Researcher: The target is a heavy metal transporter from Betaproteobacteria, possibly just one domain of it.

Target sequence: MIEFEVKDMTCGHCVDTIARAVKETVPTASVHIDLSQHLVRVEGSSNLDVIERAIREVGYTPVLKA

Starting minibinder: PREKYLALGRKLRDAETGEEMLKAYDDLHAMAAEQGNFRVARALNQFQKSIEEKNGLSAEEALELMAKDPDYVREKNPDKMDELMRVMEEQ

A model of the two together, with the target as the first chain:
Amino acid sequence: MIEFEVKDMTCGHCVDTIARAVKETVPTASVHIDLSQHLVRVEGSSNLDVIERAIREVGYTPVLKA
Amino acid sequence: PREKYLALGRKLRDAETGEEMLKAYDDLHAMAAEQGNFRVARALNQFQKSIEEKNGLSAEEALELMAKDPDYVREKNPDKMDELMRVMEEQ
């Protein structure tokens, strides 16, 4: 399980965009997003760099959570 | 899809009220999300981030400024508005 904080994620459409971007990059991943907490949780992959880059490509600023 | 992006982009650029600006902004995000159009989504986010940076605001406060004073937002961020329109034209 990988979890990012994305403080600039402010809308429901942004949730869909991020989820699609991660899923297109890592099709085996399960993506769960909590907009109120600004959290993106990814299961089914350990490839941090690829997932982080996918989120950055759609214009958001992910910060890895411990 | 290009003509729809341009029509919405013009609504964002030409909005007279904050309600009109936010609706156009949200509609562009919705269309980009539906189509997986990451270039448009990124350009919209960069416009919002420019508002944040130039005014010292959070993301939520930047949206509130769009609703409150759309003319100010466009006047302060002409480069990012031009980039949005260019991205819409390229779709």

Modeller: Every structure and binding effect here is predicted by computation, not measured in a laboratory.

Researcher: Does R42K with K76Q give the target a stronger partner than the starting binder, our reference?

Modeller: No, the prediction is an equivalent one, so neither substitution is kept. In binder helix 3, lysine 42 preserves arginine's positive charge and rests against target V58 just as arginine does. Position 76, in helix 5, has no lasting target contact with either side chain.

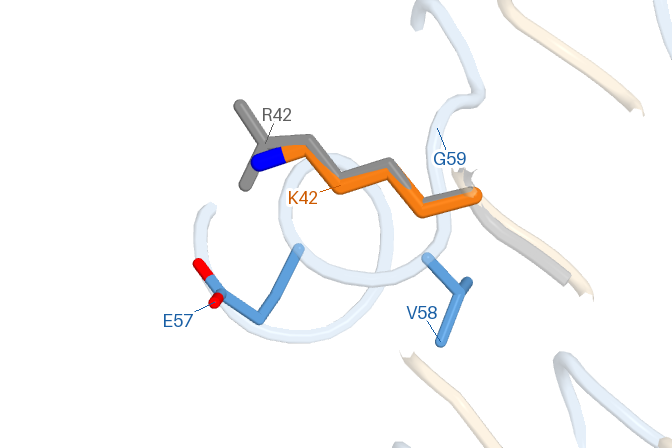
Binder R42K near target E57, V58 and G59, with the old side chain gray, the new one orange and target residues blue. Each close-up shows one of several predicted models, with close polar atoms joined by dashes; the text counts only contacts that most of the models share.

Researcher: Where does the mutant with D26E, R42K and E52M land relative to the reference?

Modeller: Above it in predicted binding, and it becomes the reference. In helix 2, D26 hydrogen-bonds to target H13, whereas E26 only grazes it. K42 lies against target V58 and G59. In helix 3, E52 has no stable contact, but M52 settles against target D8, and removing a negative charge near that aspartate may help.

Binder N45 also trades its hydrogen bonds to the target's V58 backbone and Y60 for bonds to D8 and the G59 backbone, while binder Q48 gains one to the D8 backbone. No single substitution can claim the improvement.

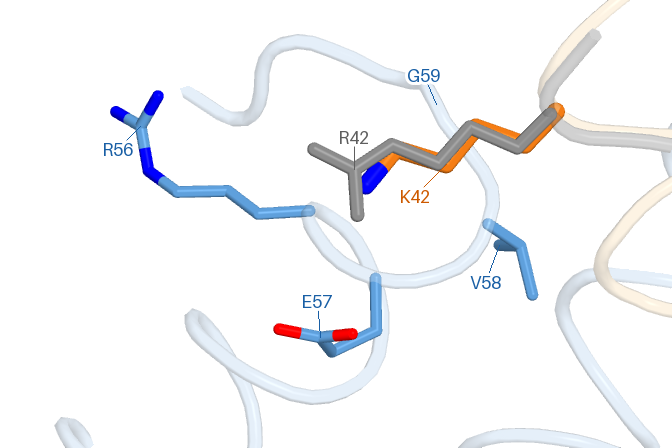
Binder R42K near target R56, E57, V58 and G59.

Researcher: Rank E26M, A33P and K49L together against the reference: which binds more strongly?

Modeller: The reference, by a wide predicted margin; the mutant has no reliable docking position. In the reference, E26 brushes target H13 and A33 sits against it. K49, in helix 3, forms a salt bridge with target D8 and hydrogen bonds to T61 and the G59 backbone, all beyond leucine's chemistry. Proline could also distort helix 2, but the three effects cannot be separated.

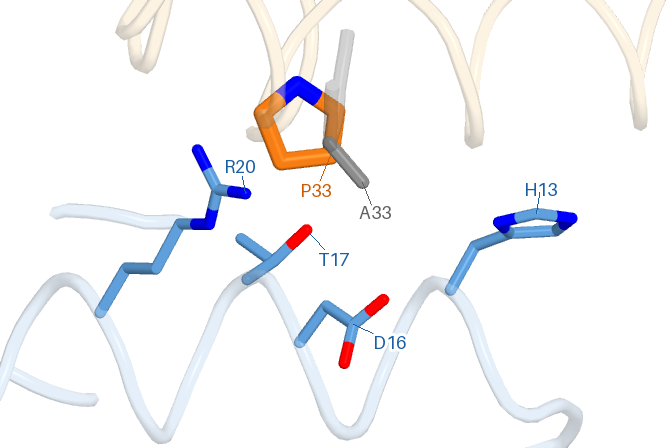
Binder A33P near target H13, D16, T17 and R20.

Researcher: Would K4R with H29R make a stronger partner?

Modeller: Yes, a stronger one is predicted, and both are carried forward. H29, in helix 2, lies against target C11 and C14. The longer R29 hydrogen-bonds to target T10 and leans on H13, although binder K49 loses its salt bridge to target D8. Position 4, in helix 1, stays off the interface. Arginine's reach at 29 is a plausible explanation, though it is not tested alone.

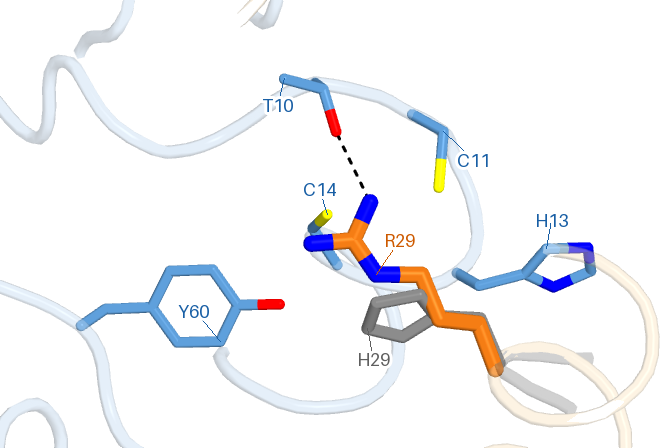
Binder H29R near target T10, C11, H13, C14 and Y60.

Researcher: Where does the combination of N45D, K49R and M52Y land?

Modeller: Far below the reference in the predictions, with no dependable binding arrangement. All three original residues sit in helix 3 and touch target D8. N45 hydrogen-bonds to it and to the target's G59 backbone, K49 bonds to that backbone and T61, and M52 supplies packing. Aspartate at 45 would lose the amide's donor group and face another negative charge, though the larger arginine and tyrosine might also crowd the site.

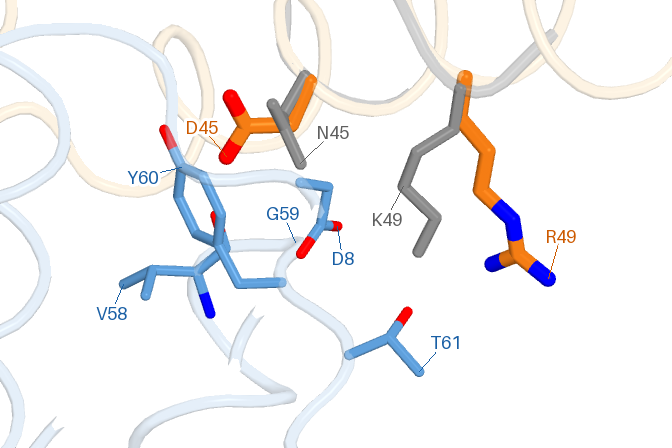
Binder N45D and K49R, overlaid on the reference pose, near target D8, V58, G59, Y60 and T61.

Researcher: Which binds more strongly, Y25F or the reference?

Modeller: The mutant appears much stronger in the model and becomes the reference. Neither ring at this helix 2 position holds a target contact. Elsewhere, binder R29 gains packing against target C11 and C14, and binder K42 gains a salt bridge to target E57. Removing the hydroxyl may let the binder's helices settle differently, but that indirect route is an inference.

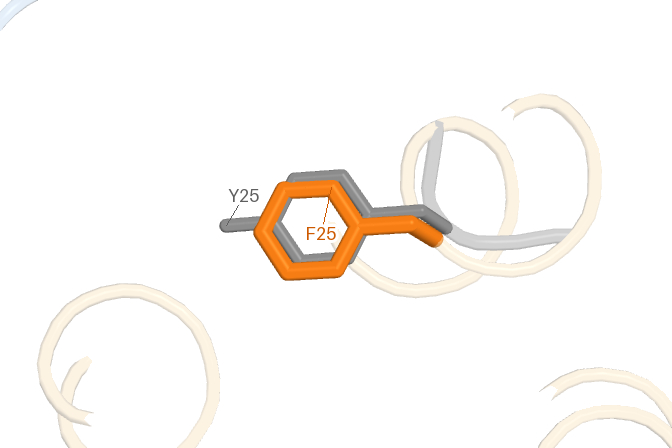
Binder Y25F, with no target residue close enough to draw.

Researcher: Do T17S and R74K in the binder give the target a stronger partner?

Modeller: No, an equivalent one by prediction, so the reference stands. Serine keeps the hydroxyl at loop position 17, and lysine keeps the charge at 74 in helix 5. Neither position engages the target before or after.

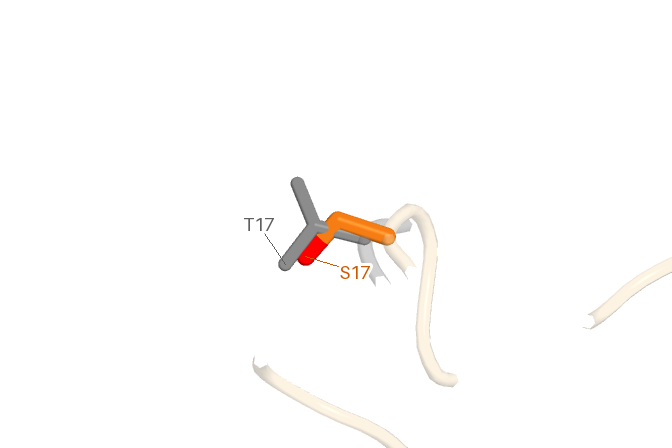
Binder T17S, with no target residue near enough to show.

Researcher: Where does M31L land?

Modeller: On par in predicted binding, and it is not adopted. This exchanges one hydrophobic side chain for another in helix 2, neither in steady contact with the target. Binder R29 loses its packing on target C11 at no evident cost.

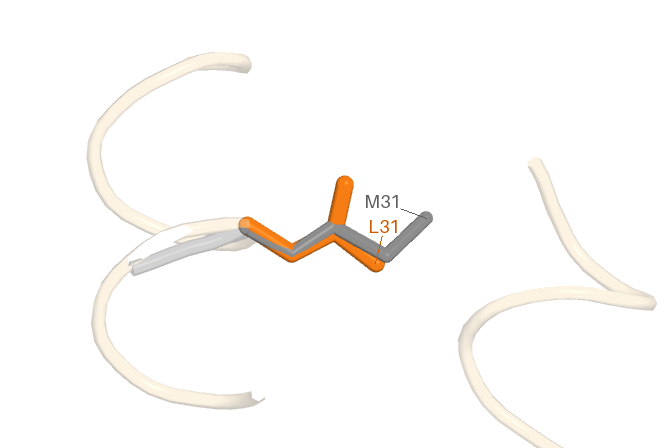
Binder M31L, with no target residue within drawing range.

Researcher: How does the mutant with G36E, A41V and A59R rank against the reference?

Modeller: The reference is predicted to bind far more strongly, and the mutant's placement is uncertain. G36, in a loop, skims target R20. A41, in helix 3, lightly touches target T17 and V58, and A59, in helix 4, rests on target D8. Each substitution enlarges a small residue close to the target, so crowding is plausible. Even offering opposite charges to R20 and D8 does not rescue the combination.

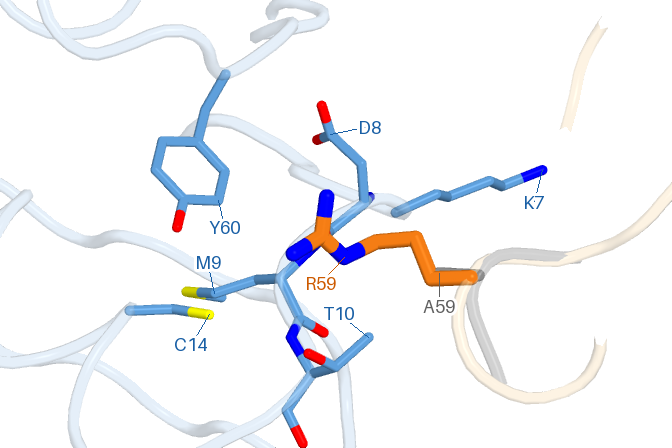
Binder A59R, overlaid on the reference pose, near target K7, D8, M9, T10, C14 and Y60.

Researcher: Does D71E make a stronger partner?

Modeller: No, the computed result is about the same, and D71 stays. Glutamate adds one carbon and keeps the negative charge, at a helix 5 position where neither residue engages the target.

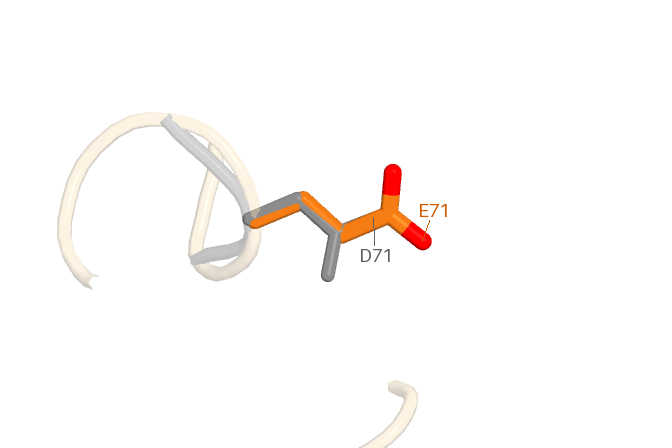
Binder D71E, with no target residue close enough to draw.

Researcher: Where does F38L with K49V land?

Modeller: Far below the reference in predicted strength. The F38 ring in helix 3 spans target R20, A21, E24 and V58, whereas leucine reaches only R20 and V58. V49 still touches target D8 but lacks lysine's hydrogen bonds to T61 and the G59 backbone. Binder N45 also loses packing on target G59. New contacts from binder A41 to target T17 and binder K42 to target E57 do not compensate. Losing the broad ring may matter, but it is not isolated.

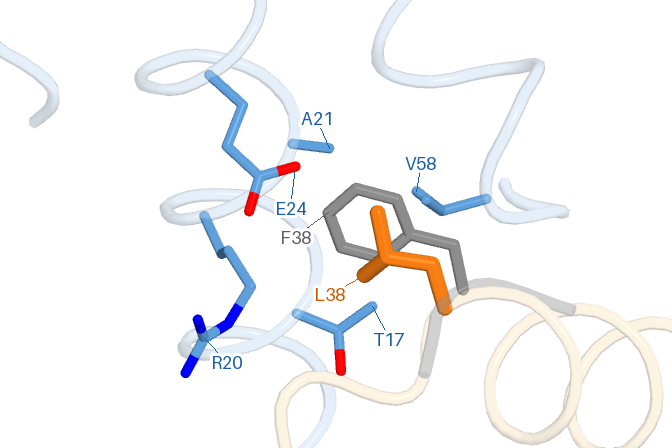
Binder F38L near target T17, R20, A21, E24 and V58.

Researcher: Rank M88L against the reference.

Modeller: They look equivalent in the predictions, so the reference is unchanged. Position 88, in helix 6, stays off the interface with either hydrophobic residue. A backbone hydrogen bond appears between binder A33 and target R20 without a clear benefit.

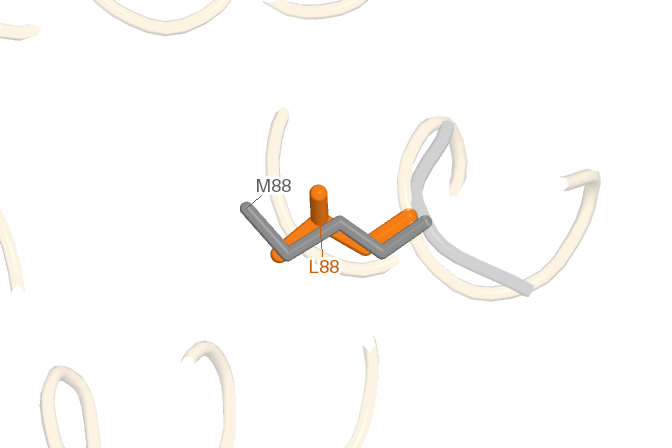
Binder M88L, with no target residue near enough to show.

Researcher: Is K42W a stronger partner for the target?

Modeller: No, it is predicted to be a weaker one. Tryptophan preserves the packing against target V58 and G59 but cannot form lysine's salt bridge to target E57. Together with the earlier similarity between arginine and lysine, this suggests that positive charge suits the position better than aromatic bulk.

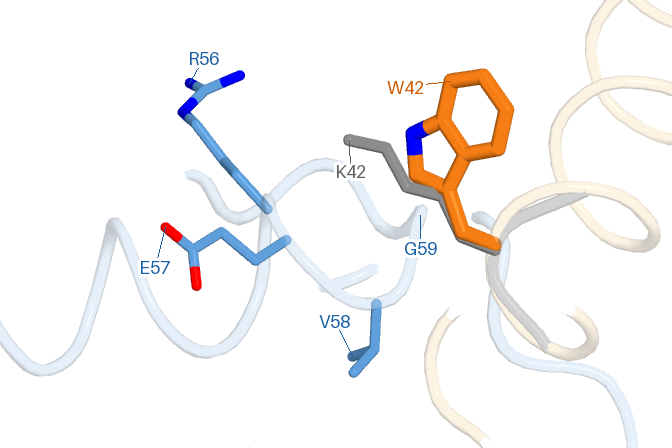
Binder K42W near target R56, E57, V58 and G59.

Researcher: Where does A30V with A33L land?

Modeller: Far below the reference, by prediction, with no trustworthy fit to the target. Both alanines lie on one face of helix 2, against target H13. Their methyl groups allow a close approach that larger, branched side chains probably obstruct, though either substitution could be responsible.

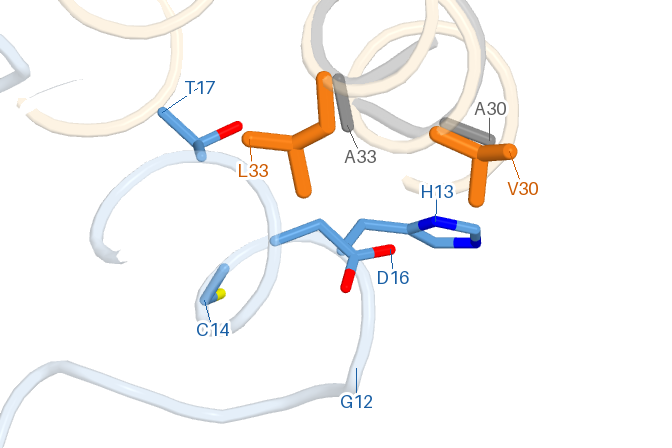
Binder A30V and A33L, overlaid on the reference pose, near target G12, H13, C14, D16 and T17.

Researcher: Between Q48S and the reference, which binds more strongly?

Modeller: The reference, and the predicted gap is large. Q48 reaches from helix 3 to hydrogen-bond with the backbone of target D8, while serine makes no lasting contact. Neighboring binder K49 also loses its packing on D8 and its bond to the target's G59 backbone. Glutamine's length seems to secure this part of the interface.

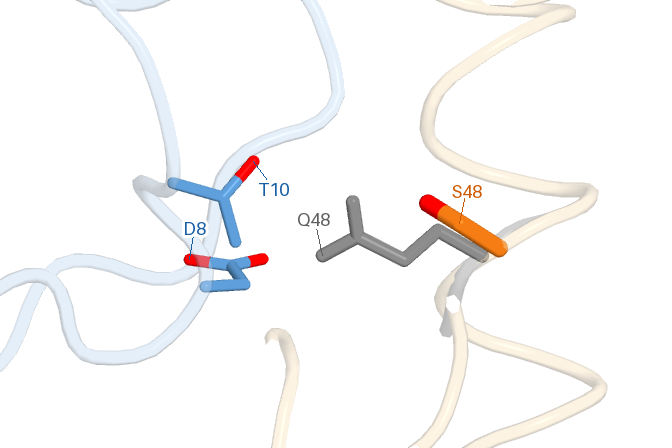
Binder Q48S near target D8 and T10.

Researcher: Would L63F give the target a stronger partner?

Modeller: No, a much weaker one in the model. Both side chains pack against target T10 from helix 4. With phenylalanine, however, binder A59 loses contact with target D8, and binder E60 loses its hydrogen bond to target H38. The larger ring may keep its own contact while displacing the rest of the helix.

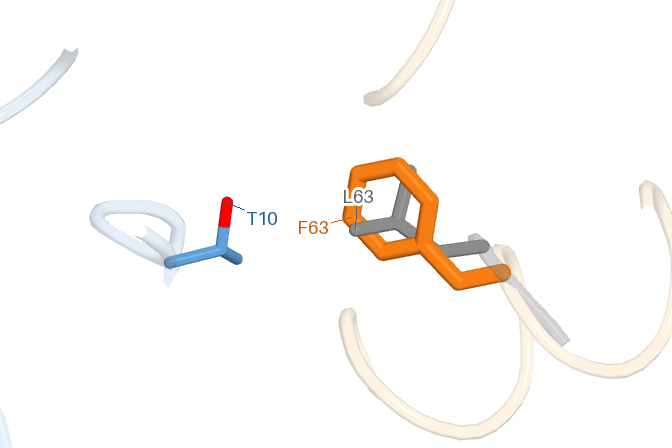
Binder L63F near target T10.

Researcher: Where does the mutant with F38Y, A41T and N45M land?

Modeller: Far below the reference in predicted binding, without a credible docked arrangement. Tyrosine adds a hydroxyl to the ring that covers target R20, A21, E24 and V58. Threonine adds bulk where alanine just reaches target T17 and V58. Methionine cannot reproduce N45's hydrogen bonds to target D8 and the G59 backbone. Any of these helix 3 changes could contribute.

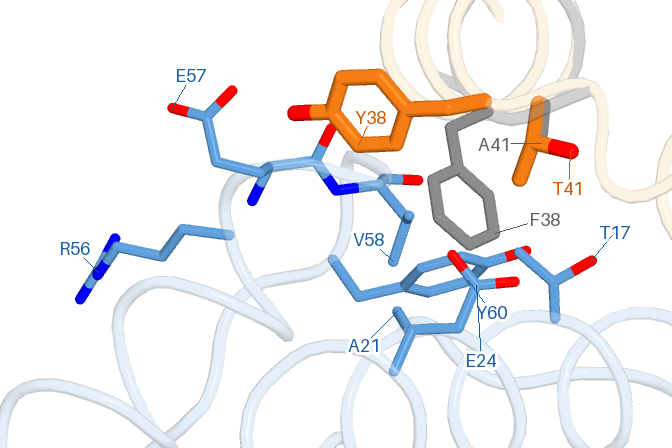
Binder F38Y and A41T, overlaid on the reference pose, near target T17, A21, E24, R56, E57, V58 and Y60.

Researcher: Rank M31L, K49L and M88L together against the reference.

Modeller: The mutant is predicted to bind more strongly and becomes the reference. L49 gives up lysine's hydrogen bonds to target T61 and the G59 backbone, and packs against D8 and T61 instead. L31 and L88 remain off the interface. Each of those makes little difference alone, which points toward K49L, although a joint effect is possible. Lysine's bonds are evidently dispensable here, so their loss need not explain the earlier setbacks involving position 49.

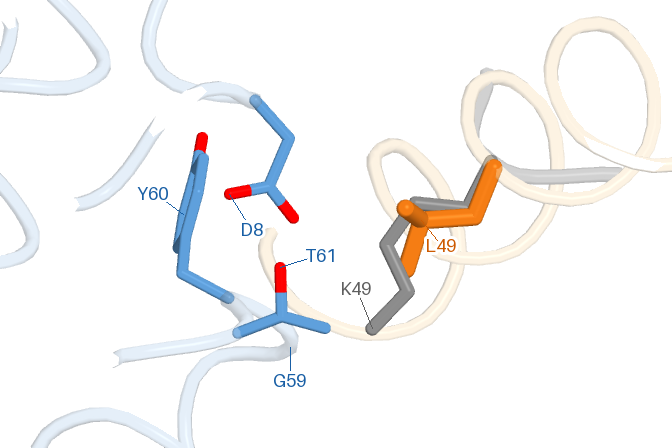
Binder K49L near target D8, G59, Y60 and T61.

Researcher: Does L49I make a stronger partner?

Modeller: No, an equivalent one is predicted, and leucine stays. Isoleucine branches closer to the backbone and only brushes target D8, G59 and T61, where leucine packs on D8 and T61. The contacts do not explain why this looser fit does as well.

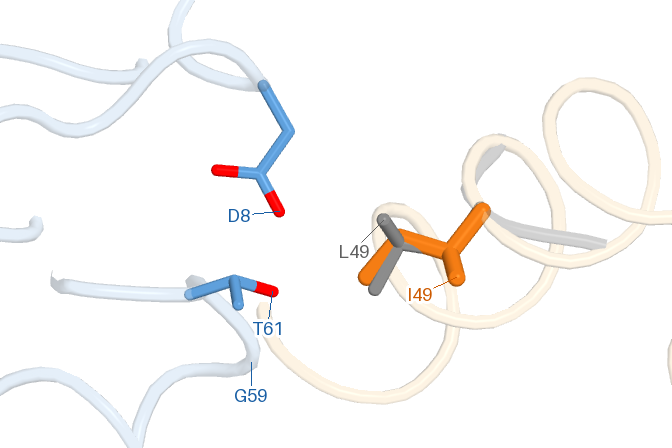
Binder L49I near target D8, G59 and T61.

Researcher: Which design is best overall?

Modeller: The one carrying K4R, Y25F, D26E, H29R, M31L, R42K, K49L, E52M and M88L. It is predicted to bind far better than the starting design, with a confidently modelled interface.

Final sequence: PRERYLALGRKLRDAETGEEMLKAFEDLRALAAEQGNFRVAKALNQFQLSIMEKNGLSAEEALELMAKDPDYVREKNPDKMDELMRVLEEQ

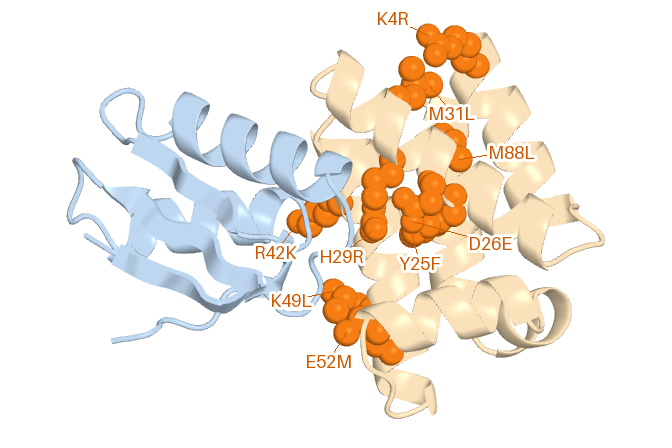
The final complex, with the target pale blue, the binder pale orange and side chains that differ from the start as orange spheres.

Researcher: What does this target want from a binder?

Modeller: In binder helix 2, the predictions favor arginine at 29, reaching target T10, C11, H13 and C14, and small alanines at 30 and 33 against H13. Just off the interface, they prefer phenylalanine to tyrosine at 25.

In helix 3, they favor phenylalanine at 38 across target R20, A21, E24 and V58, and a positive charge at 42 beside target E57. Around target D8, they favor hydrogen-bonding amides at 45 and 48, leucine or isoleucine at 49, and methionine at 52. Helix 4 completes the interface, with A59 on target D8, E60 bonded to target H38, and L63 on target T10.

The clearest things to avoid are shortening Q48 and putting large aromatic rings at 42 or 63. Enlarging the small interface residues, placing proline in helix 2 and replacing F38 or N45 also look unfavorable, though that evidence comes only from combined substitutions.